Substitutions in a minibinder against a CheW-like domain protein

The binder covers a surface of the target, a CheW-like domain-containing protein from Bacillaceae, that spans an exposed strand, a group of acidic side chains, and a largely hydrophobic patch reaching to the C-terminal helix. The starting design, 65 residues long, lays a short strand and three of its helices across this surface. All structures and effects described here are computed predictions, and binding has not been measured.

Target sequence: MFLMESTKNLTLNKQEYVVFELSDEYYCVKIDTLDKIIPTPLIRKVPNLPKYISGIIDFEEQIVPIIDLKERMKLPKTSGTEDFVLLFEHNDKLIGILADSIFELKETDVPPKKEFTYVSEHVRIFSDGTIRMDDKHFNKDRDSSEELVILLSIKKIYDIFKRELINNGTE

Starting design: MIRIPGKNGKTKKEGRRERMSAAERALYRDLRRLLYTATTDEDIQVIVLSIFDPRAYEAWRRRNQ

Predicted starting complex, target first:
């Protein structure tokens, strides 16, 4: 009996990701959590919060915190301009993440690898692994046809920042 | 602006509004009002905390009555 309904979605098993750049490294997030990509607006600074809270914006009748992952992940400060905000939804709330550039949506049926040892702990705590992707969009001088892209989890990002903000605000 | 399509003929904004409780909508309305009337650093800090924990706003209200 169970065999009759198990195959109805087989042709749609590919997963889509948005790929973006932080400090000359490539990251991705599952598209299902992405609400919008907007040019970086004026961000209102919020005093006496951790540096990785870049500030807040008023977007579509919500107050949205804007998170500087470069700062939190201790990534190198490069010439990247943080020209974009990726707006993600978690638990019906929006959070914004600054990005240097947006490449595109990528679709793959290759599952993430859970190998974390080549990236720092500051990045791994936000990650669900890595995904091998064709790198024709990254650098024409590379002779590799594939690039490992770090998969970030919006849930992990949200949960960690919520915990850190509450703990710092209880003093 | 790059938009990601919603589900069932609805925008992402429309989907979020349908899932939000009246209390959640009232909270965001109050935080937006606080943003535009804020006079202290604490007022601005409480907005950010309240996004992650609505109890921060309620505590702030009790202190400022």
């Amino acid at each position: 009996m169970f065999l009759m309904e198990s195959t109805k979605n087989l042709t749609l098993n590919k997963q889509e990701y948005v790929v973006f750049e932080l400090s000359d490294e490539y990251y991705c997030v599952k598209i299902d959590t992405l609400d919008k990509i907007i040019p970086t607006p004026l961000i209102r600074k919020v005093p006496n919060l951790p540096k990785y809270i870049s500030g807040i914006i008023d977007f579509e009748e919500q107050i949205v915190p804007i998170i500087d992952l470069k700062e939190r992940m201790k990534l190198p400060k490069t010439s990247g301009t943080e020209d974009f905000v990726l707006l993600f939804e978690h638990n019906d709330k929006l959070i914004g993440i600054l990005a240097d550039s947006i490449f595109e949506l990528k679709e793959t049926d290759v599952p993430p690898k859970k190998e974390f040892t080549y990236v720092s702990e500051h990045v791994r705590i936000f990650s669900d692994g890595t995904i091998r992707m064709d790198d024709k969009h990254f650098n024409k001088d590379r002779d590799s046809s594939e690039e490992l892209v770090i998969l970030l989890s919006i849930k992990k990002i949200y949960d960690i920042f919520k915990r850190e903000l509450i703990n710092n605000g209880t003093e | 602006m790059i938009r990601i399509p919603g589900k069932n003929g609805k925008t992402k904004k429309e989907g979020r509004r349908e899932r939000m409780s009246a209390a959640e909508r009232a909270l965001y309305r109050d935080l937006r009002r606080l943003l535009y009337t804020a006079t202290t650093d604490e007022d601005i800090q409480v907005i950010v905390l309240s996004i992650f924990d609505p109890r921060a706003y309620e505590a702030w209200r009790r202190r400022n009555q």

Each round makes substitutions in the working design, the best binder so far, and is judged against it.

(1) Y36F/F52I leaves predicted binding essentially unchanged. Without its hydroxyl, binder residue 36 loses its hydrogen bond to target Asp58 and makes no lasting contact. In the binder's third helix, Ile52 still meets target Tyr158, Lys162 and Leu165 but trades Pro65 for Ile166. The starting design remains the working design.

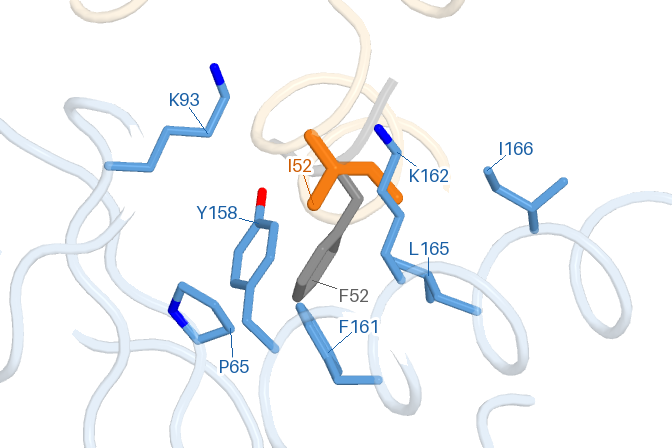
F52I beside target Pro65, Tyr158, Lys162, Leu165 and Ile166, with the old side chain gray, the new one orange and target residues blue. Throughout, dashed lines are the polar contacts of just the one model drawn; only those that persist from model to model count as bonds in the text.

(2) L35Y increases predicted affinity by a large margin. In the binder's second helix, Leu35 rests against target Arg44 and Ile63. Tyrosine keeps both, extends to target Ile56 and Asp58, and hydrogen-bonds to Arg44 through its backbone. A broad ring with a polar tip probably suits this mix of aliphatic and charged residues. L35Y is carried forward.

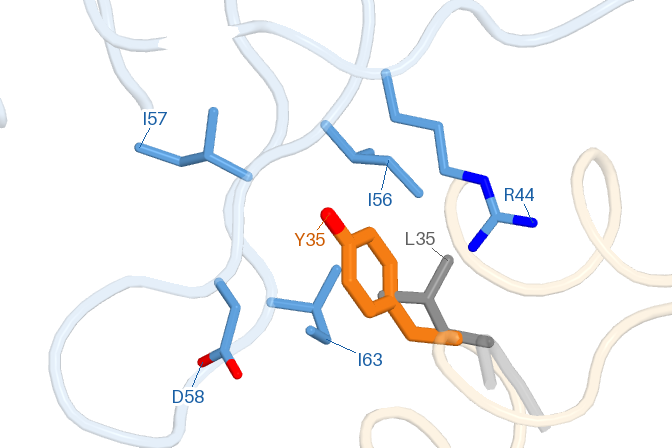
L35Y among target Arg44, Ile56, Asp58 and Ile63.

(3) Y28V/I44L outperforms the working design in silico. Binder Tyr28, in the second helix, only grazes target Gln62, Asp92 and Lys93, whereas valine settles against Gln62. In the third helix, Leu44 retains target Arg44 and Val46 but leaves Pro47, whose backbone gains a hydrogen bond from binder Gln45. Either substitution may improve the fit, and both are kept.

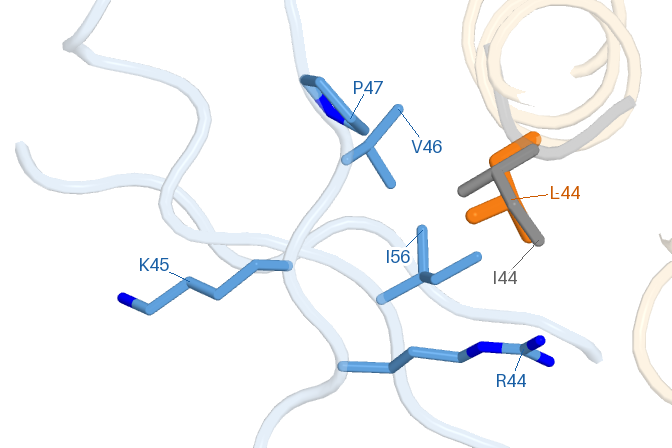
I44L near target Arg44, Val46 and Pro47.

(4) Q45W/R55L is predicted to be harmful. Binder Gln45 lies against target Leu49 and hydrogen-bonds to the backbone of target Pro47; tryptophan preserves only the Leu49 contact. In the binder's fourth helix, Leu55 loses the arginine's marginal contact with target Ile166. The missing hydrogen bond is a plausible cause, although the pair does not isolate it. Neither is kept.

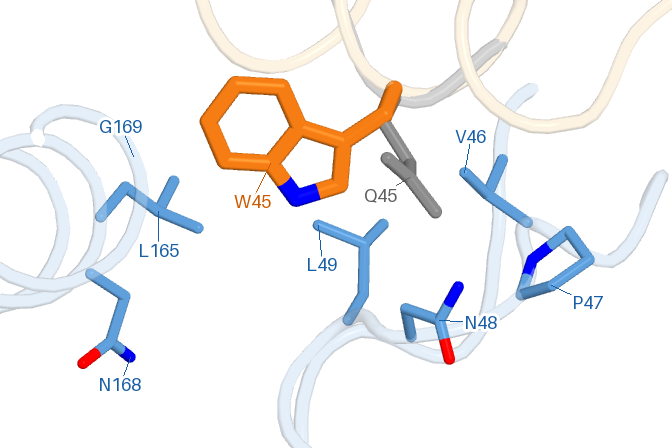
Q45W with target Pro47, Asn48 and Leu49.

(5) With R3S/I4F/R17M, predicted binding is improved. On the binder's strand, Ile4 touches target Ile31 and Leu34. Phenylalanine adds target Val18, Asp35, Lys36 and Ile37, along with a backbone-to-backbone hydrogen bond to Asp35. Binder Ser3 meets target Lys36 where arginine has no steady partner, while residue 17 has none before or after. Closer strand pairing around an aromatic anchor may explain the gain, but no single substitution can be credited. All three enter the working design.

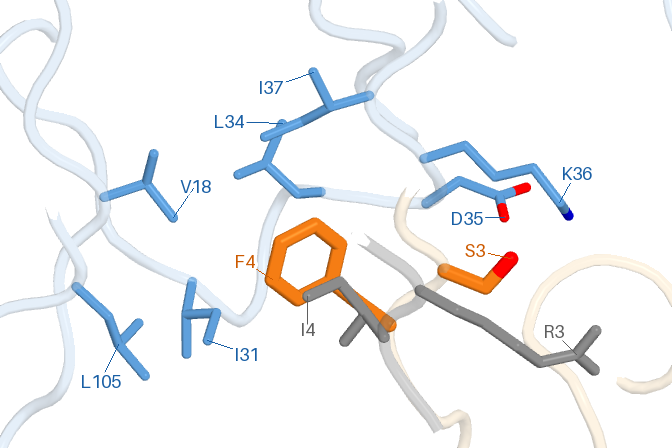
I4F and R3S alongside target Val18, Ile31, Leu34, Asp35, Lys36 and Ile37.

(6) R32W is predicted to be harmless, though no better. Binder Arg32, in the second helix, forms a salt bridge with target Asp58 and lies across target Glu61 and Ile63. Tryptophan covers the latter two and offers Asp58 a hydrogen bond, suggesting that a large neutral donor can stand in for the charge. Arg32 stays.

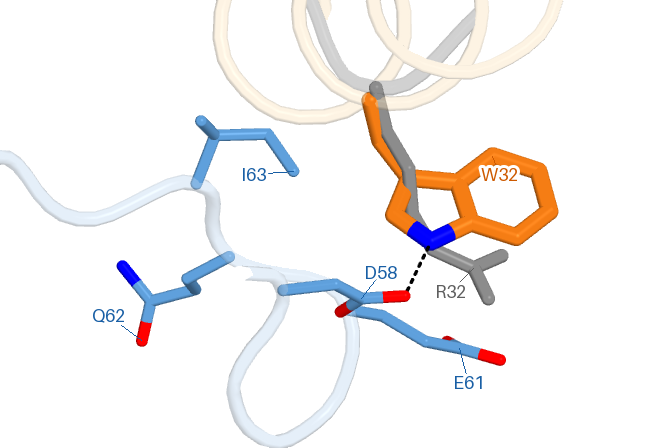
R32W facing target Asp58, Glu61 and Ile63.

(7) K13L/I47V performs on a par with the working design in silico. In the binder's first helix, Leu13 still touches target Glu60, without the lysine's hydrogen bond to its backbone. In the third helix, the shorter Val47 reaches target Ile63 but no longer Ile56. These losses appear tolerable, but the pair is not adopted.

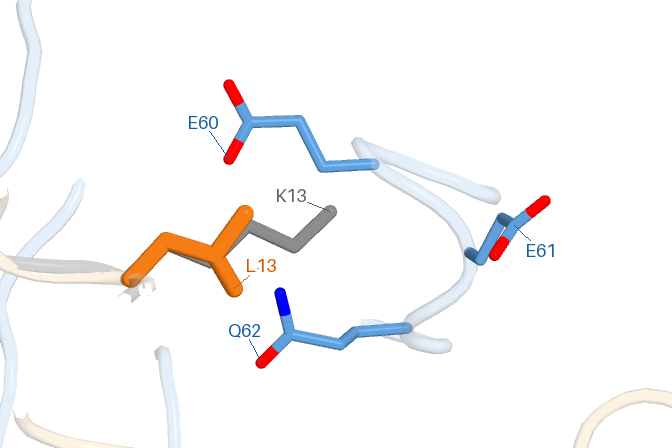
K13L next to target Glu60, Glu61 and Gln62.

(8) The M17F/L44I/F52V variant is expected to be a weaker binder. Binder Phe17 picks up target Gln62, and Ile44 keeps the leucine's partners, target Arg44 and Val46. Binder Val52 gains target Ile166 but loses Pro65 and Tyr158. Since Ile52 retains Tyr158 in the neutral round 1, valine may be too small here, though the other substitutions could contribute. The variant is set aside.

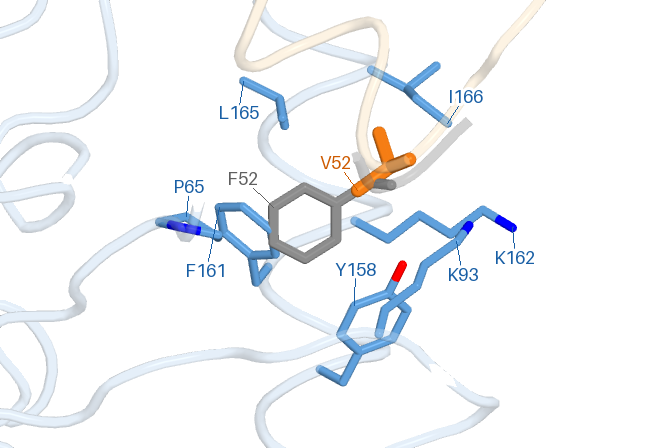
F52V amid target Pro65, Tyr158, Phe161, Lys162, Leu165 and Ile166.

(9) R32I/D41Y/L44W sharply decreases predicted affinity. Binder Ile32 keeps target Glu61 and Ile63 but, unlike arginine or tryptophan, cannot donate a side-chain hydrogen bond to Asp58. Binder Tyr41 touches target Pro47 as the aspartate does, and Trp44 keeps target Arg44 while shifting from Val46 to Ile56. Both the lost salt bridge and the bulk at position 44 may be costly. None is retained.

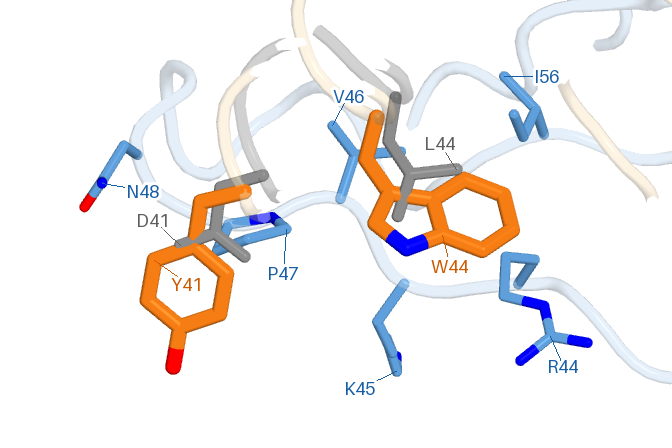
L44W and D41Y with target Arg44, Val46, Pro47 and Ile56.

(10) M1V/A26Q has no appreciable effect on predicted binding. At the binder's N terminus, valine keeps the methionine's contact with target Ile38 and gives up Lys36. Binder residue 26, in the second helix, has no consistent partner in either form. The working design stands.

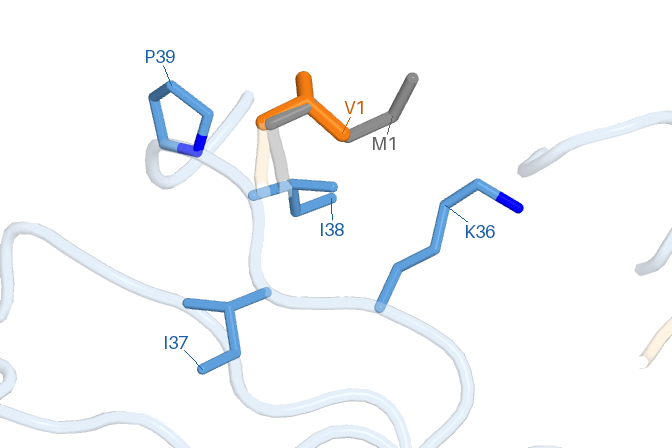
M1V near target Lys36 and Ile38.

(11) A26R/I51L is predicted to be neutral. Binder Arg26 engages the target no more than alanine does. In the third helix, Leu51 meets target Ile63 and Pro65 just as isoleucine does, consistent with their similar size and hydrophobicity. Neither is carried forward.

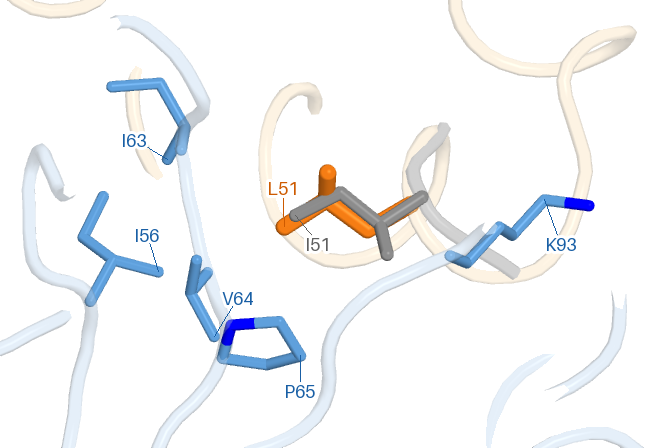
I51L against target Ile63 and Pro65.

(12) V28A/I51L matches the working design in silico. Binder Leu51 again preserves target Ile63 and Pro65, while Ala28 loses the valine's contact with target Gln62. That contact therefore seems to count for little, and is unlikely to explain round 3 by itself. The pair is not taken up.

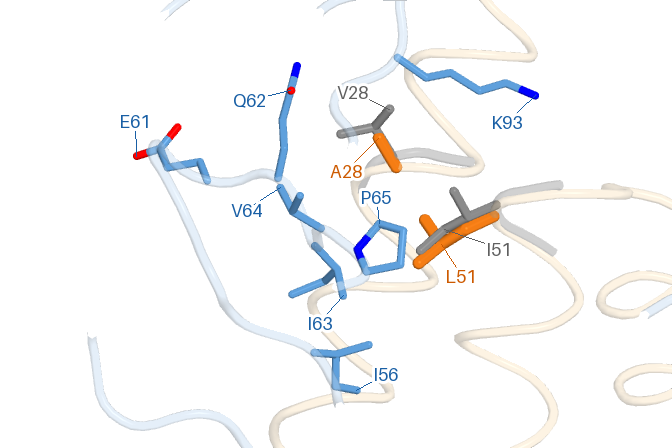
I51L and V28A with target Gln62, Ile63 and Pro65.

(13) K12Y/I51H reduces predicted binding. Binder Lys12, in the first helix, hydrogen-bonds to the backbones of target Asp32 and Leu34 and touches Asp35; tyrosine loses all of this. Binder His51 keeps target Pro65, leaves Ile63, and forms hydrogen bonds with target Lys93, Leu94 and Tyr158. The new polar contacts apparently do not repay the losses, which may matter at either site. Both are dropped.

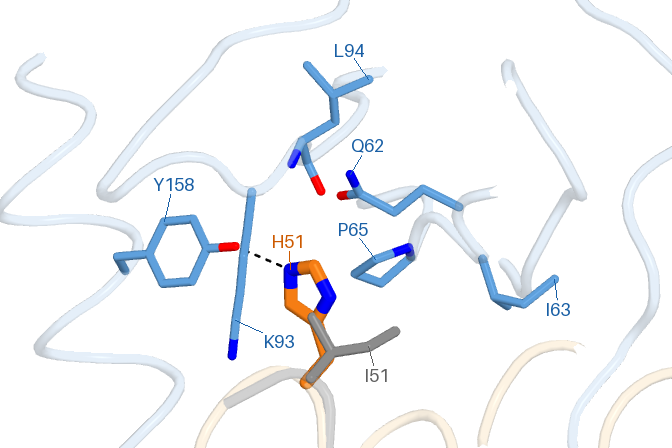
I51H among target Ile63, Pro65, Lys93, Leu94 and Tyr158.

(14) K12Q/R32E/L44A underperforms in silico. Binder Glu32 replaces the salt bridge to target Asp58 with a close approach of two negative charges. Binder Gln12 keeps the hydrogen bond to target Leu34 but not Asp32, and Ala44 keeps target Val46 but not Arg44. Repulsion is a likely contributor, though it cannot be separated from those losses. The working design is unchanged.

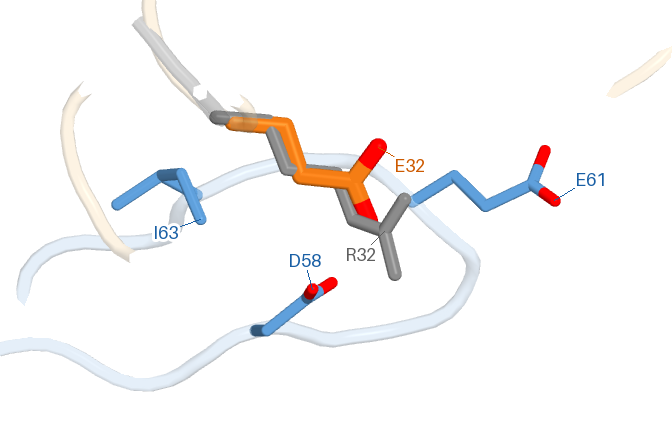
R32E opposite target Asp58, Glu61 and Ile63.

(15) With R16K, predicted affinity decreases. From the binder's first helix, Arg16 forms salt bridges with target Asp35 and Glu89 and touches Asp92 and Leu94. Lysine stays against Glu89 and Asp92 and hydrogen-bonds to the latter's backbone, but loses both bridges and Leu94. As the charge is conserved, the reach and breadth of the guanidinium group probably matter. Arg16 is retained.

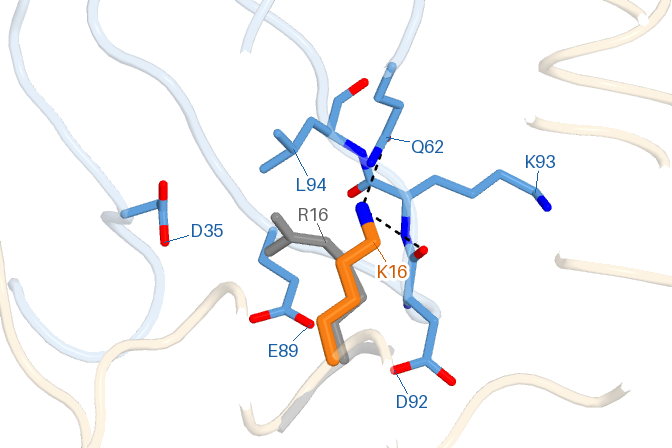
R16K beside target Asp35, Glu89, Asp92 and Leu94.

(16) The I51L/A56V variant is expected to bind about as well as the working design. Binder Leu51 once more keeps target Ile63 and Pro65. In the fourth helix, Val56 just brushes target Ile166, where alanine makes no regular contact. Neither is adopted.

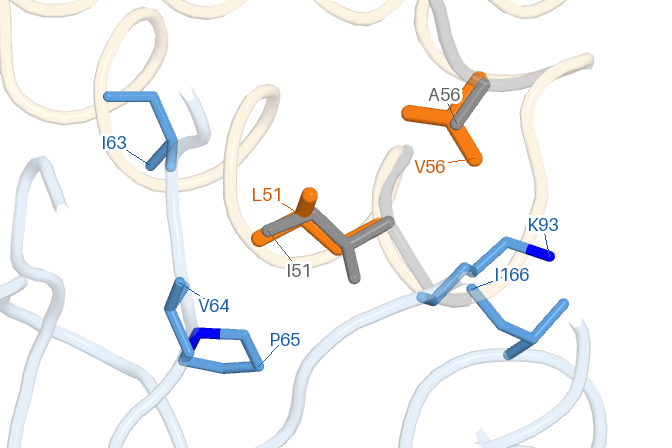
I51L and A56V with target Ile63, Pro65 and Ile166.

(17) M1W/Y35E/V48Y is predicted to be very harmful. Binder Glu35 gains a salt bridge to target Arg44, but loses Ile56 and brings a like charge near target Asp58, which also parts from binder Tyr36. Binder Trp1 adds target Pro39 and Phe59. Binder Tyr48 keeps target Leu49 and exchanges Val46 for Ile53, Pro65 and Leu165. Given round 2, replacing Tyr35 is a likely cause, although the two bulkier residues may share responsibility. The variant is discarded.

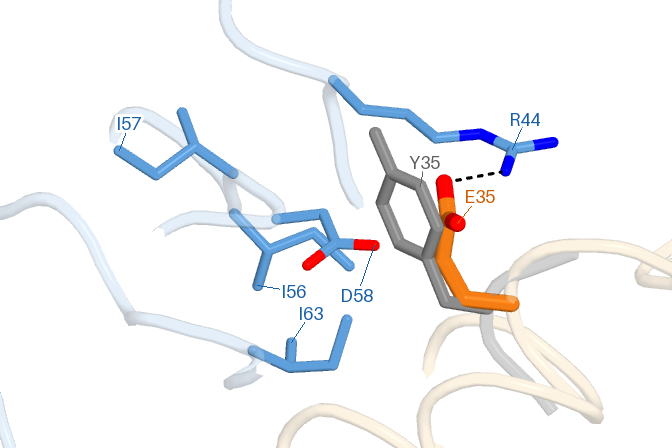
Y35E among target Arg44, Ile56, Asp58 and Ile63.

The best design overall is that of round 5, which carries R3S/I4F/R17M/Y28V/L35Y/I44L relative to the start. It far outperforms the starting design in silico, and its interface is modelled with confidence.

Final design: MISFPGKNGKTKKEGRMERMSAAERALVRDLRRLYYTATTDEDLQVIVLSIFDPRAYEAWRRRNQ

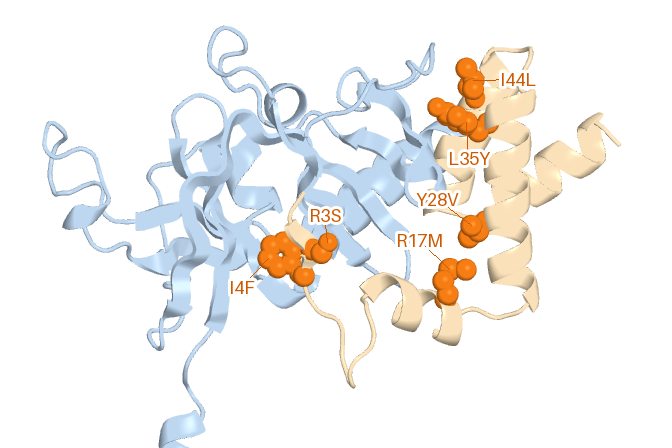
The whole final complex, with the target pale blue, the binder pale orange and side chains that differ from the start as orange spheres.

The predictions favor, most clearly, tyrosine at binder position 35, spanning target Arg44, Ile56, Asp58 and Ile63, and arginine at position 16, bridging target Asp35 and Glu89. Each is supported by a single substitution. Binder position 32 appears to need a hydrogen-bond donor for target Asp58, with arginine and tryptophan serving about equally.

The other preferences rest on combined substitutions and are less certain. Along the target's exposed strand, the predictions favor a paired binder strand bearing Ser3 and Phe4, with binder Lys12 bonding to the nearby target backbone. On the hydrophobic patch they favor medium-sized aliphatic residues at binder positions 44, 47, 48 and 51, phenylalanine or isoleucine at 52, and glutamine at 45 to reach the backbone of target Pro47. Binder positions 13, 26 and 56 tolerate the changes tried.

The predictions disfavor acidic residues at binder positions 32 and 35, next to target Asp58, and lysine in place of binder Arg16. Large aromatics at binder positions 12, 44, 45 and 48, histidine at 51, and small side chains at 44 and 52 occur only in variants with reduced predicted binding, even where they add contacts.